# An antibody Fv against a helical face of a DUF3343 protein

The surface this antibody covers is mostly helix, where acidic and polar side chains lie among hydrophobic ones, with a neighbouring strand at its edge. It belongs to a DUF3343 domain-containing protein from an Oscillospiraceae bacterium.

Target sequence: MKYYIAVFSSITFANRIKKKLENSPGYITLMHTPMQLSEKGCSYSLRFKEDKLNSVIETAKMMNIKIVSIYTEDNNKYIKIQ

Starting Fv: VH: EVQLLESGGRLVQPGGSLTLSCAASGFTLGNYFMSWLRQAPGKGLEWVSGILVSSSLTYYAASVKGRFTISRDNSKNTLYLQMNSLTADDTAVYYCAKIKIVSLFKFTFDYWGQGTLVTVSS VL: DIQMTQSPSTLSASVGDRVNITCRASQSIDDDLAWYQQKPGKAPKFLMYKASTLHTGVPSRFSGSGSGTEFTLTISSLQPDDFATYYCQHYKSEPGTFGQGTKVEIK

Backbone model:
Amino acid sequence: MKYYIAVFSSITFANRIKKKLENSPGYITLMHTPMQLSEKGCSYSLRFKEDKLNSVIETAKMMNIKIVSIYTEDNNKYIKIQ
Amino acid sequence: EVQLLESGGRLVQPGGSLTLSCAASGFTLGNYFMSWLRQAPGKGLEWVSGILVSSSLTYYAASVKGRFTISRDNSKNTLYLQMNSLTADDTAVYYCAKIKIVSLFKFTFDYWGQGTLVTVSS
Amino acid sequence: DIQMTQSPSTLSASVGDRVNITCRASQSIDDDLAWYQQKPGKAPKFLMYKASTLHTGVPSRFSGSGSGTEFTLTISSLQPDDFATYYCQHYKSEPGTFGQGTKVEIK
Repeated sequence: MKYYIAVFSSITFANRIKKKLENSPGYITLMHTPMQLSEKGCSYSLRFKEDKLNSVIETAKMMNIKIVSIYTEDNNKYIKIQ
Repeated sequence: EVQLLESGGRLVQPGGSLTLSCAASGFTLGNYFMSWLRQAPGKGLEWVSGILVSSSLTYYAASVKGRFTISRDNSKNTLYLQMNSLTADDTAVYYCAKIKIVSLFKFTFDYWGQGTLVTVSS
Repeated sequence: DIQMTQSPSTLSASVGDRVNITCRASQSIDDDLAWYQQKPGKAPKFLMYKASTLHTGVPSRFSGSGSGTEFTLTISSLQPDDFATYYCQHYKSEPGTFGQGTKVEIK
């Protein structure tokens, strides 16, 4: 199962989504955005597997939180999908 | 392995009602956006309905809006399509499909069931 | 809405032939295009997305190309398992619509 990284403009936005989703089974964690994915180097992301991807996208929409970008992560290689 | 199995397709009279079921195995249905599509005999594919992870977000093709209702029961790992006010134009093989998210709000259908035939005979 | 038109509607070919199927969009869809294979009496099978990215397990004889309004699915050396109907689908916007299909049959 691949990992996904969803990038947000603030830790507050990322954490609100994490809090909404953390009581369901499955991996989701808050992290600093990897430097190669951040233009300013100081942003926050959620890291999760595919079974959380749909919920992250839906929750962001319902809370009117913009997802700045989404990447797949495979062996420290990142592919932008948004 | 991901598997989807539709059931409930049968012959119904115009104006009738029917509920289709789609049993999922190999994945947790409640974690994914799901869709119904259909294919009239000898014709192409048409998207019918979609449901997001929460039951509050459902979507319908214009041709079925107001007549069809998509729903699911996550405890049974099963997707449903309630079809009312059926017409001959609804005659098709109905497919249950798992949505693959390619990018934000851009969706394809990576796994399909074998389909169930609904015939609406005038 | 964006309309998808496939050509040809039917294509006769022999095993070993190179086959090209065209899909045209009524307006630009960038590369937001998927291809599906459907055999008689069976469900559609997902082949590729993003015009050219193969789905897991799809044989390398399948390839896709194009962007904007014109797209091509190529089978480099047709195999017996490849006789089927092929559909393109855009996902640029909702509703994502399908082409009418191209049937590849034995010559």

All structures and binding effects here are computed, not measured. HC and LC mark the antibody's heavy and light chains, numbered sequentially rather than by an antibody scheme; unmarked residues are the target's.

At the start, the first HC loop reaches E50, D51, N54 and E58. The second gathers around E58, and the third extends across I57 to Q82.

## The loops around N54, I57 and E58

What does HC V53T/L104P do to the starting design?

Prediction: It scores far below the start. HC T53 adds a hydrogen bond to E58, but HC P104, which has no amide hydrogen, loses the backbone hydrogen bond to Q82. The salt bridge from HC K98 to E50 also goes, and these losses may outweigh the gain.

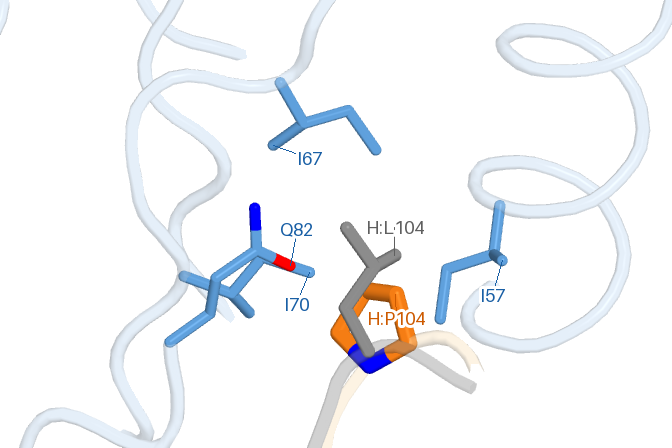
HC L104P near I57, I67, I70 and Q82, with the old side chain gray, the new orange and target residues blue. Only one of the repeated predictions is pictured each time, with dashes for its possible hydrogen bonds; the description keeps to bonds found in a majority of the models.

How does HC V53Q/L57Y fare?

Prediction: The calculation strongly disfavors it. Originally HC V53 rests against N54, and HC L57 against E58 and M62. The larger, more polar replacements may fit poorly, but the complex is too uncertain to tell.

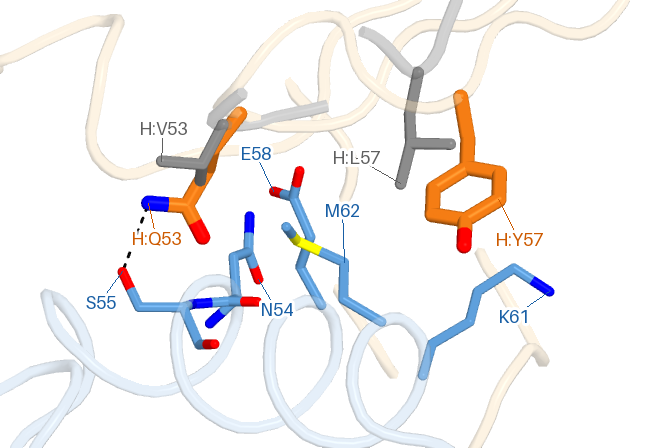
HC V53Q/L57Y beside N54, E58 and M62.

What about HC Y32K/S54F?

Prediction: Predicted affinity is much lower, and no reliable binding mode emerges. Lysine might seem to suit E50 and D51, the acidic partners of HC Y32, but phenylalanine has no hydroxyl to replace the one HC S54 offers E58.

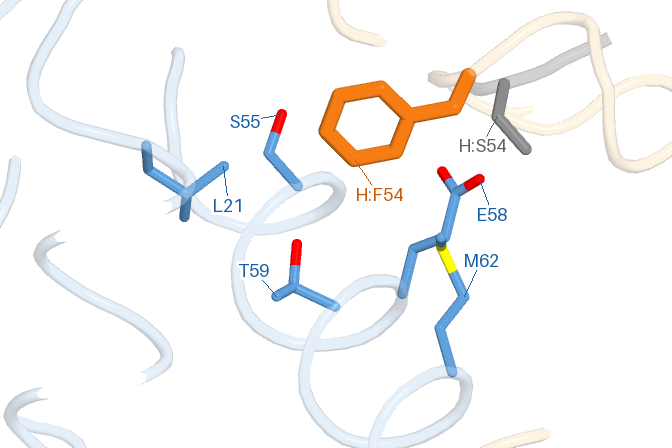
HC S54F among L21, S55, E58, T59 and M62.

What happens when two rings become leucines in HC Y32L/F33L?

Prediction: The design scores far below the start and cannot be placed with confidence. The rings cover E50, D51, N54 and E58, and leucines may not reproduce their broad, flat surfaces.

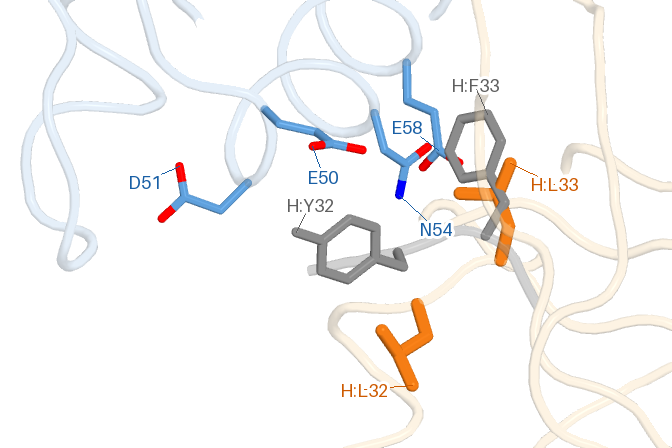
HC Y32L/F33L facing E50, D51, N54 and E58.

Where does HC L52V/L57F land?

Prediction: It scores below the start. HC V52 keeps the contact with E58, but HC F57 only grazes M62, where leucine lies against both E58 and M62. HC D110 also comes near the like-charged E50, so looser packing and repulsion may both contribute.

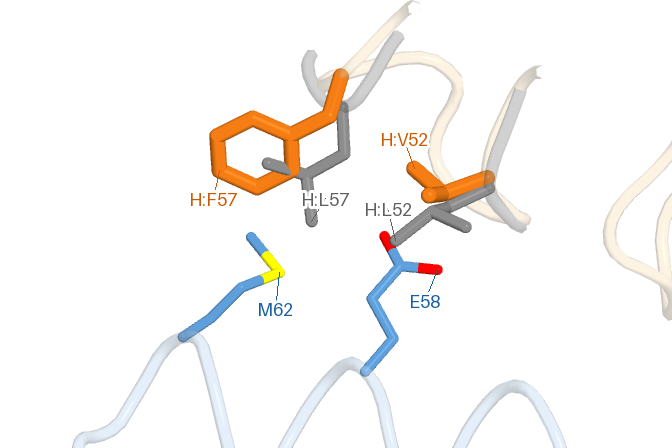
HC L52V/L57F beside E58 and M62.

## The patch between I57 and Q82

What follows from HC S103G/L104I?

Prediction: The calculation favors it, and it becomes the running best. HC L104 lies against I57 and Q82, whereas isoleucine meets I67, I70 and Q82. HC G103, like the serine, only brushes the target, but its flexibility may help its neighbour reach this hydrophobic patch. The pair gains despite losing the HC K98 salt bridge to E50.

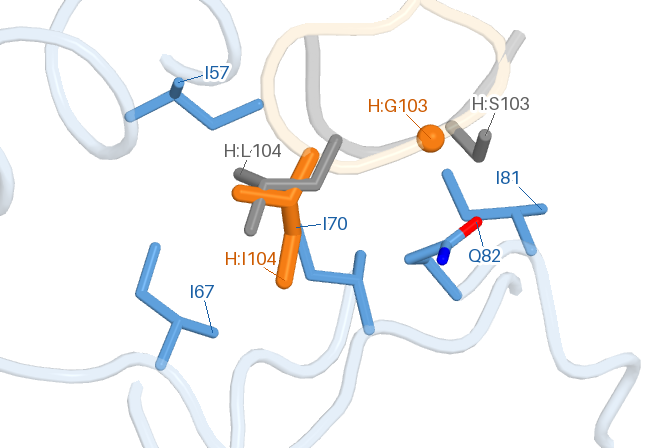
HC S103G/L104I with I57, I67, I70, I81 and Q82.

## The helical face around N54

With that pair carried forward, how does HC F33Y/L57G compare?

Prediction: It scores far below the running best, with no dependable pose. Tyrosine adds a hydroxyl to the ring lying on N54 and E58, while glycine removes the side chain touching M62. Either could be responsible.

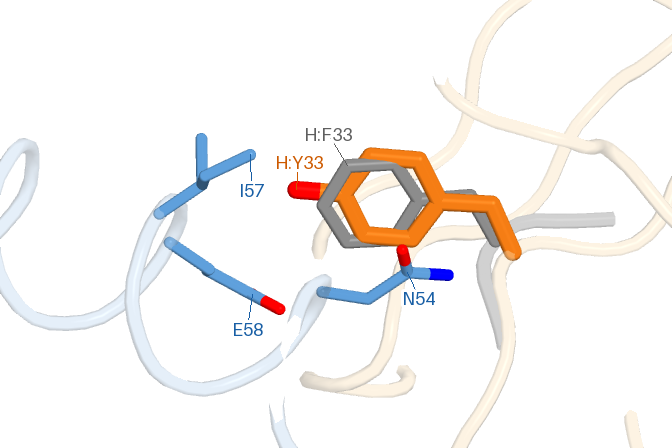
HC F33Y near N54, I57 and E58.

What does HC F33D/K106R bring?

Prediction: Predicted affinity is much lower. HC D33 trades packing against N54 and E58 for a hydrogen bond to N54, and HC R106 loses the lysine's faint touch on Q82. The antibody shifts, and HC V53 and HC S54 lose their backbone bonds to E58. An added carboxylate plausibly sits badly on this acidic face.

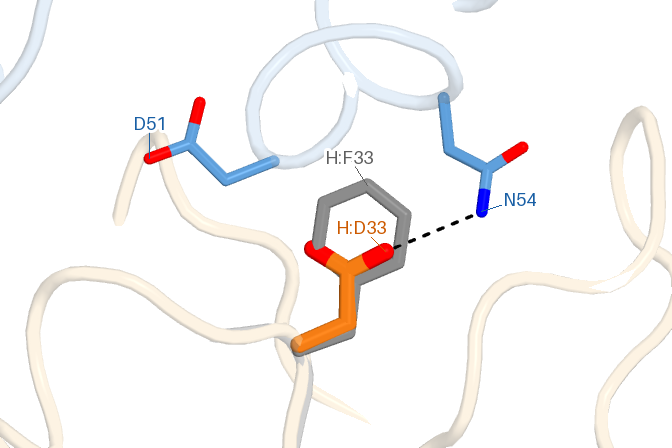
HC F33D near D51 and N54, with the old binder laid onto the new pose.

And HC Y32S/V53Y?

Prediction: It is strongly disfavored by the calculation. One mutation removes the ring on E50, and the other puts a ring where compact valine meets N54. Crowding is possible, though the new contacts are unresolved.

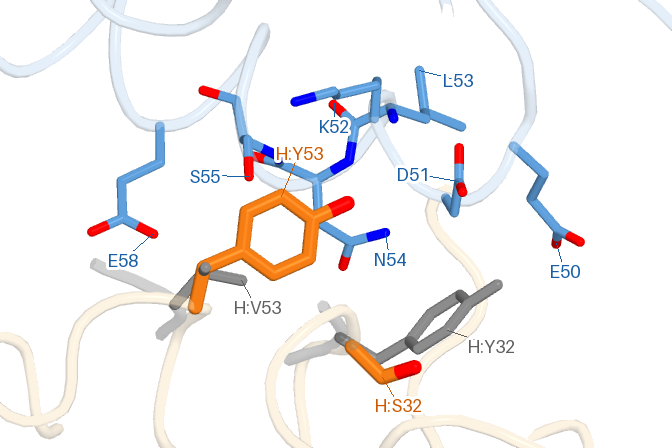
HC Y32S/V53Y laid onto the earlier pose, near E50, N54 and E58.

How does the calculation treat HC S55V/I101P?

Prediction: It scores far below the running best and finds no convincing placement. HC S55 has no lasting target contact, whereas HC I101 covers L53, N54 and I57. Proline may distort that loop, although its effect is not isolated.

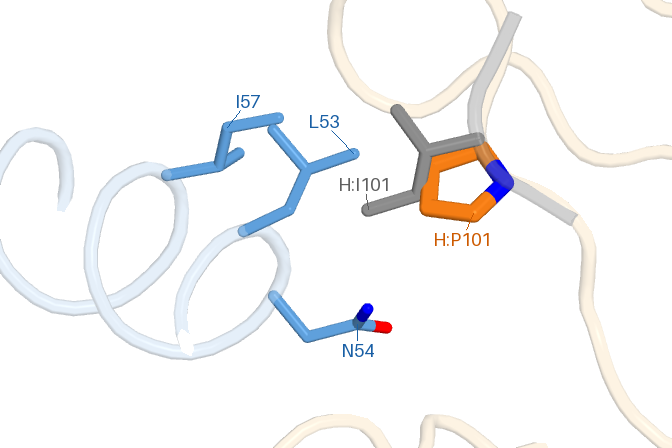
HC I101P laid onto the earlier pose, beside L53, N54 and I57.

What comes of HC F33N/S55K?

Prediction: Predicted affinity is far lower. The antibody binds differently in the model, with HC N33 hydrogen-bonded to the backbone of D51 and HC K55 finding no stable partner. The lost ring may help set the orientation over N54 and E58.

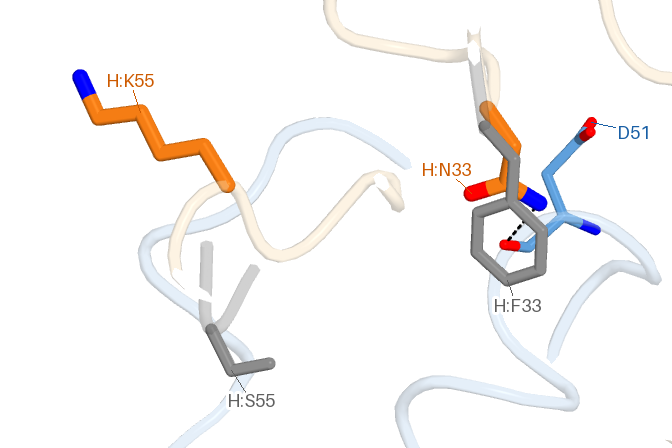
HC F33N/S55K near D51, with the old binder laid onto the new pose.

## E58 and its neighbours

Which way does HC L29F/L52G move the design?

Prediction: It scores above the running best and replaces it. HC position 29 has no persistent target contact before or after, HC G52 only skims E58 where leucine presses against it, and HC Y32 loosens from E50. These contacts do not explain the gain; a change in loop shape is one possibility.

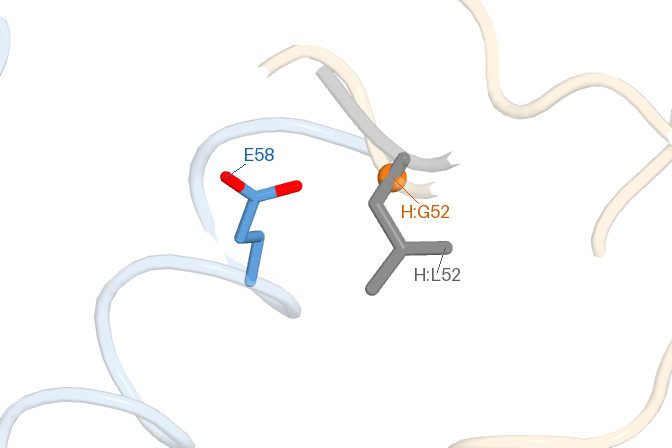
HC L52G beside E58.

On this new background, what does HC Y32F/S54N do?

Prediction: The calculation disfavors it. HC F32 sits more firmly on E50 than tyrosine does, while HC N54 keeps the backbone bond to E58 but loses the side-chain one. HC S56 and HC L57 gain backbone bonds to E58, so the contacts give no simple explanation.

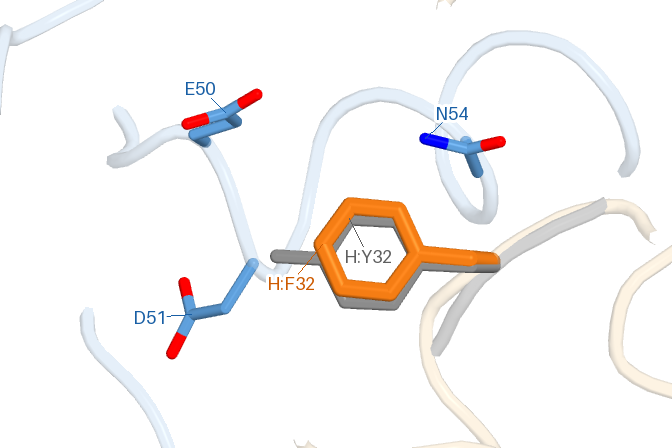
HC Y32F near E50, D51 and N54.

How does HC V53I/L57T compare?

Prediction: It scores far below the running best. HC I53 keeps its backbone bond to E58 but leans on S55 instead of N54. HC T57 scarcely reaches E58 and K61, suggesting that threonine is too short to replace leucine's packing.

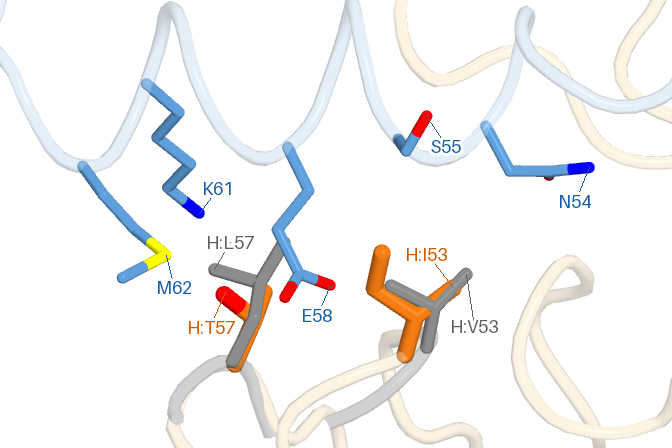
HC V53I/L57T with N54, S55, E58 and K61.

What is the effect of HC V53S/G103D?

Prediction: Predicted affinity is much lower, and the pose is uncertain. Serine offers N54 less packing surface than valine, while aspartate adds charge and restricts the backbone near I57 and I81. Both are plausible costs.

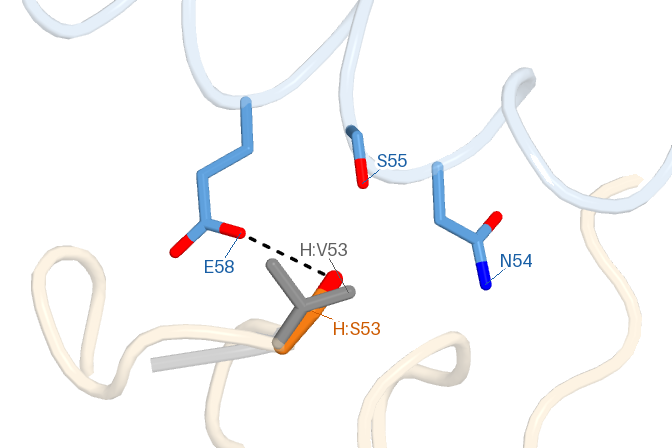
HC V53S near N54, S55 and E58.

What if HC V53L comes with LC D31S?

Prediction: It scores about level with the running best and is not kept. HC L53 extends valine's packing from N54 to S55 and E58, perhaps offsetting the loss of the HC S54 hydrogen bonds to E58. LC position 31 has no steady partner on the target in either form.

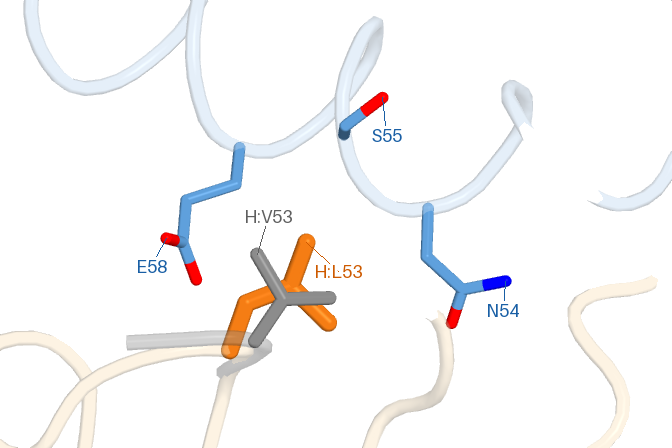
HC V53L against N54, S55 and E58.

Where does HC V53T/L57I stand?

Prediction: The calculation strongly disfavors it. HC T53 adds a hydrogen bond to E58 and HC I57 adds contact with M62, while HC S54 loses its bonds to E58. The previous design tolerates that same loss, so it cannot alone explain this result.

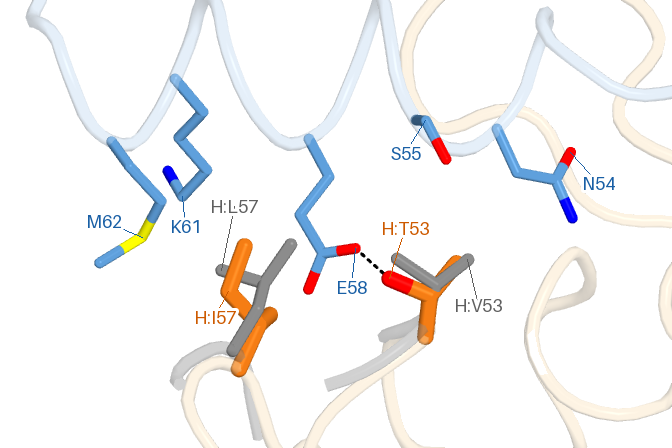
HC V53T/L57I beside N54, E58, K61 and M62.

## The third HC loop over N54 and I57

What happens when HC I101L is paired with LC D31S?

Prediction: Predicted affinity is higher, and both mutations are kept. HC L101 retains N54 but gives up L53 and I57, while HC I104 gains I57 and HC L57 gains M62. This redistributed packing may account for the improvement. LC S31 still makes no lasting contact, though an indirect contribution remains possible.

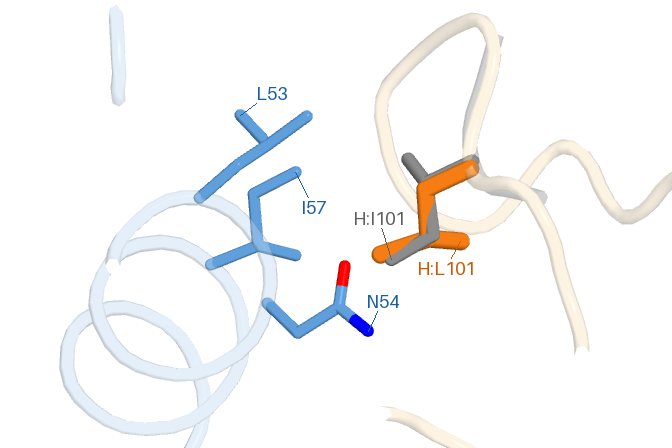
HC I101L near L53, N54 and I57.

## The whole interface

The best design overall carries HC L29F/L52G/I101L/S103G/L104I and LC D31S. It scores far above the start, and its interface is predicted with confidence.

Final Fv: VH: EVQLLESGGRLVQPGGSLTLSCAASGFTFGNYFMSWLRQAPGKGLEWVSGIGVSSSLTYYAASVKGRFTISRDNSKNTLYLQMNSLTADDTAVYYCAKIKLVGIFKFTFDYWGQGTLVTVSS VL: DIQMTQSPSTLSASVGDRVNITCRASQSIDSDLAWYQQKPGKAPKFLMYKASTLHTGVPSRFSGSGSGTEFTLTISSLQPDDFATYYCQHYKSEPGTFGQGTKVEIK

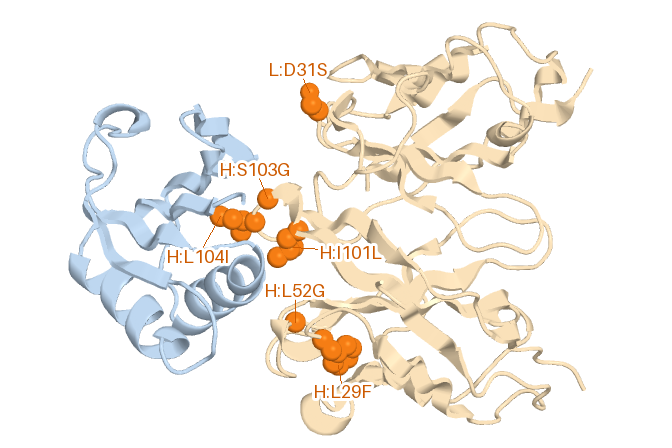
The final complex, with the target pale blue, the binder pale orange and side chains that differ from the start as orange spheres.

Along the helix, the predictions favor phenylalanine at HC 33 over N54 and E58, and leucine at HC 57 across E58, K61 and M62. They favor valine at HC 53, with leucine apparently tolerated, and a small hydroxyl side chain at HC 54. Together these two positions hold E58 through backbone and side-chain hydrogen bonds.

In the third loop they favor hydrophobic side chains around a flexible HC G103: HC L101 on N54, HC I104 among I57, I67 and I70 with a backbone bond to Q82, and the unchanged HC F105 on I57 and K61. The salt bridge to E50 appears dispensable.

The calculation disfavors designs that replace HC F33 or HC L57, enlarge HC S54, put polar or aromatic residues or isoleucine at HC 53, or introduce proline at HC 101 or HC 104. Because every mutation comes paired with another, these preferences are inferences about combinations and do not establish the effect of any one residue.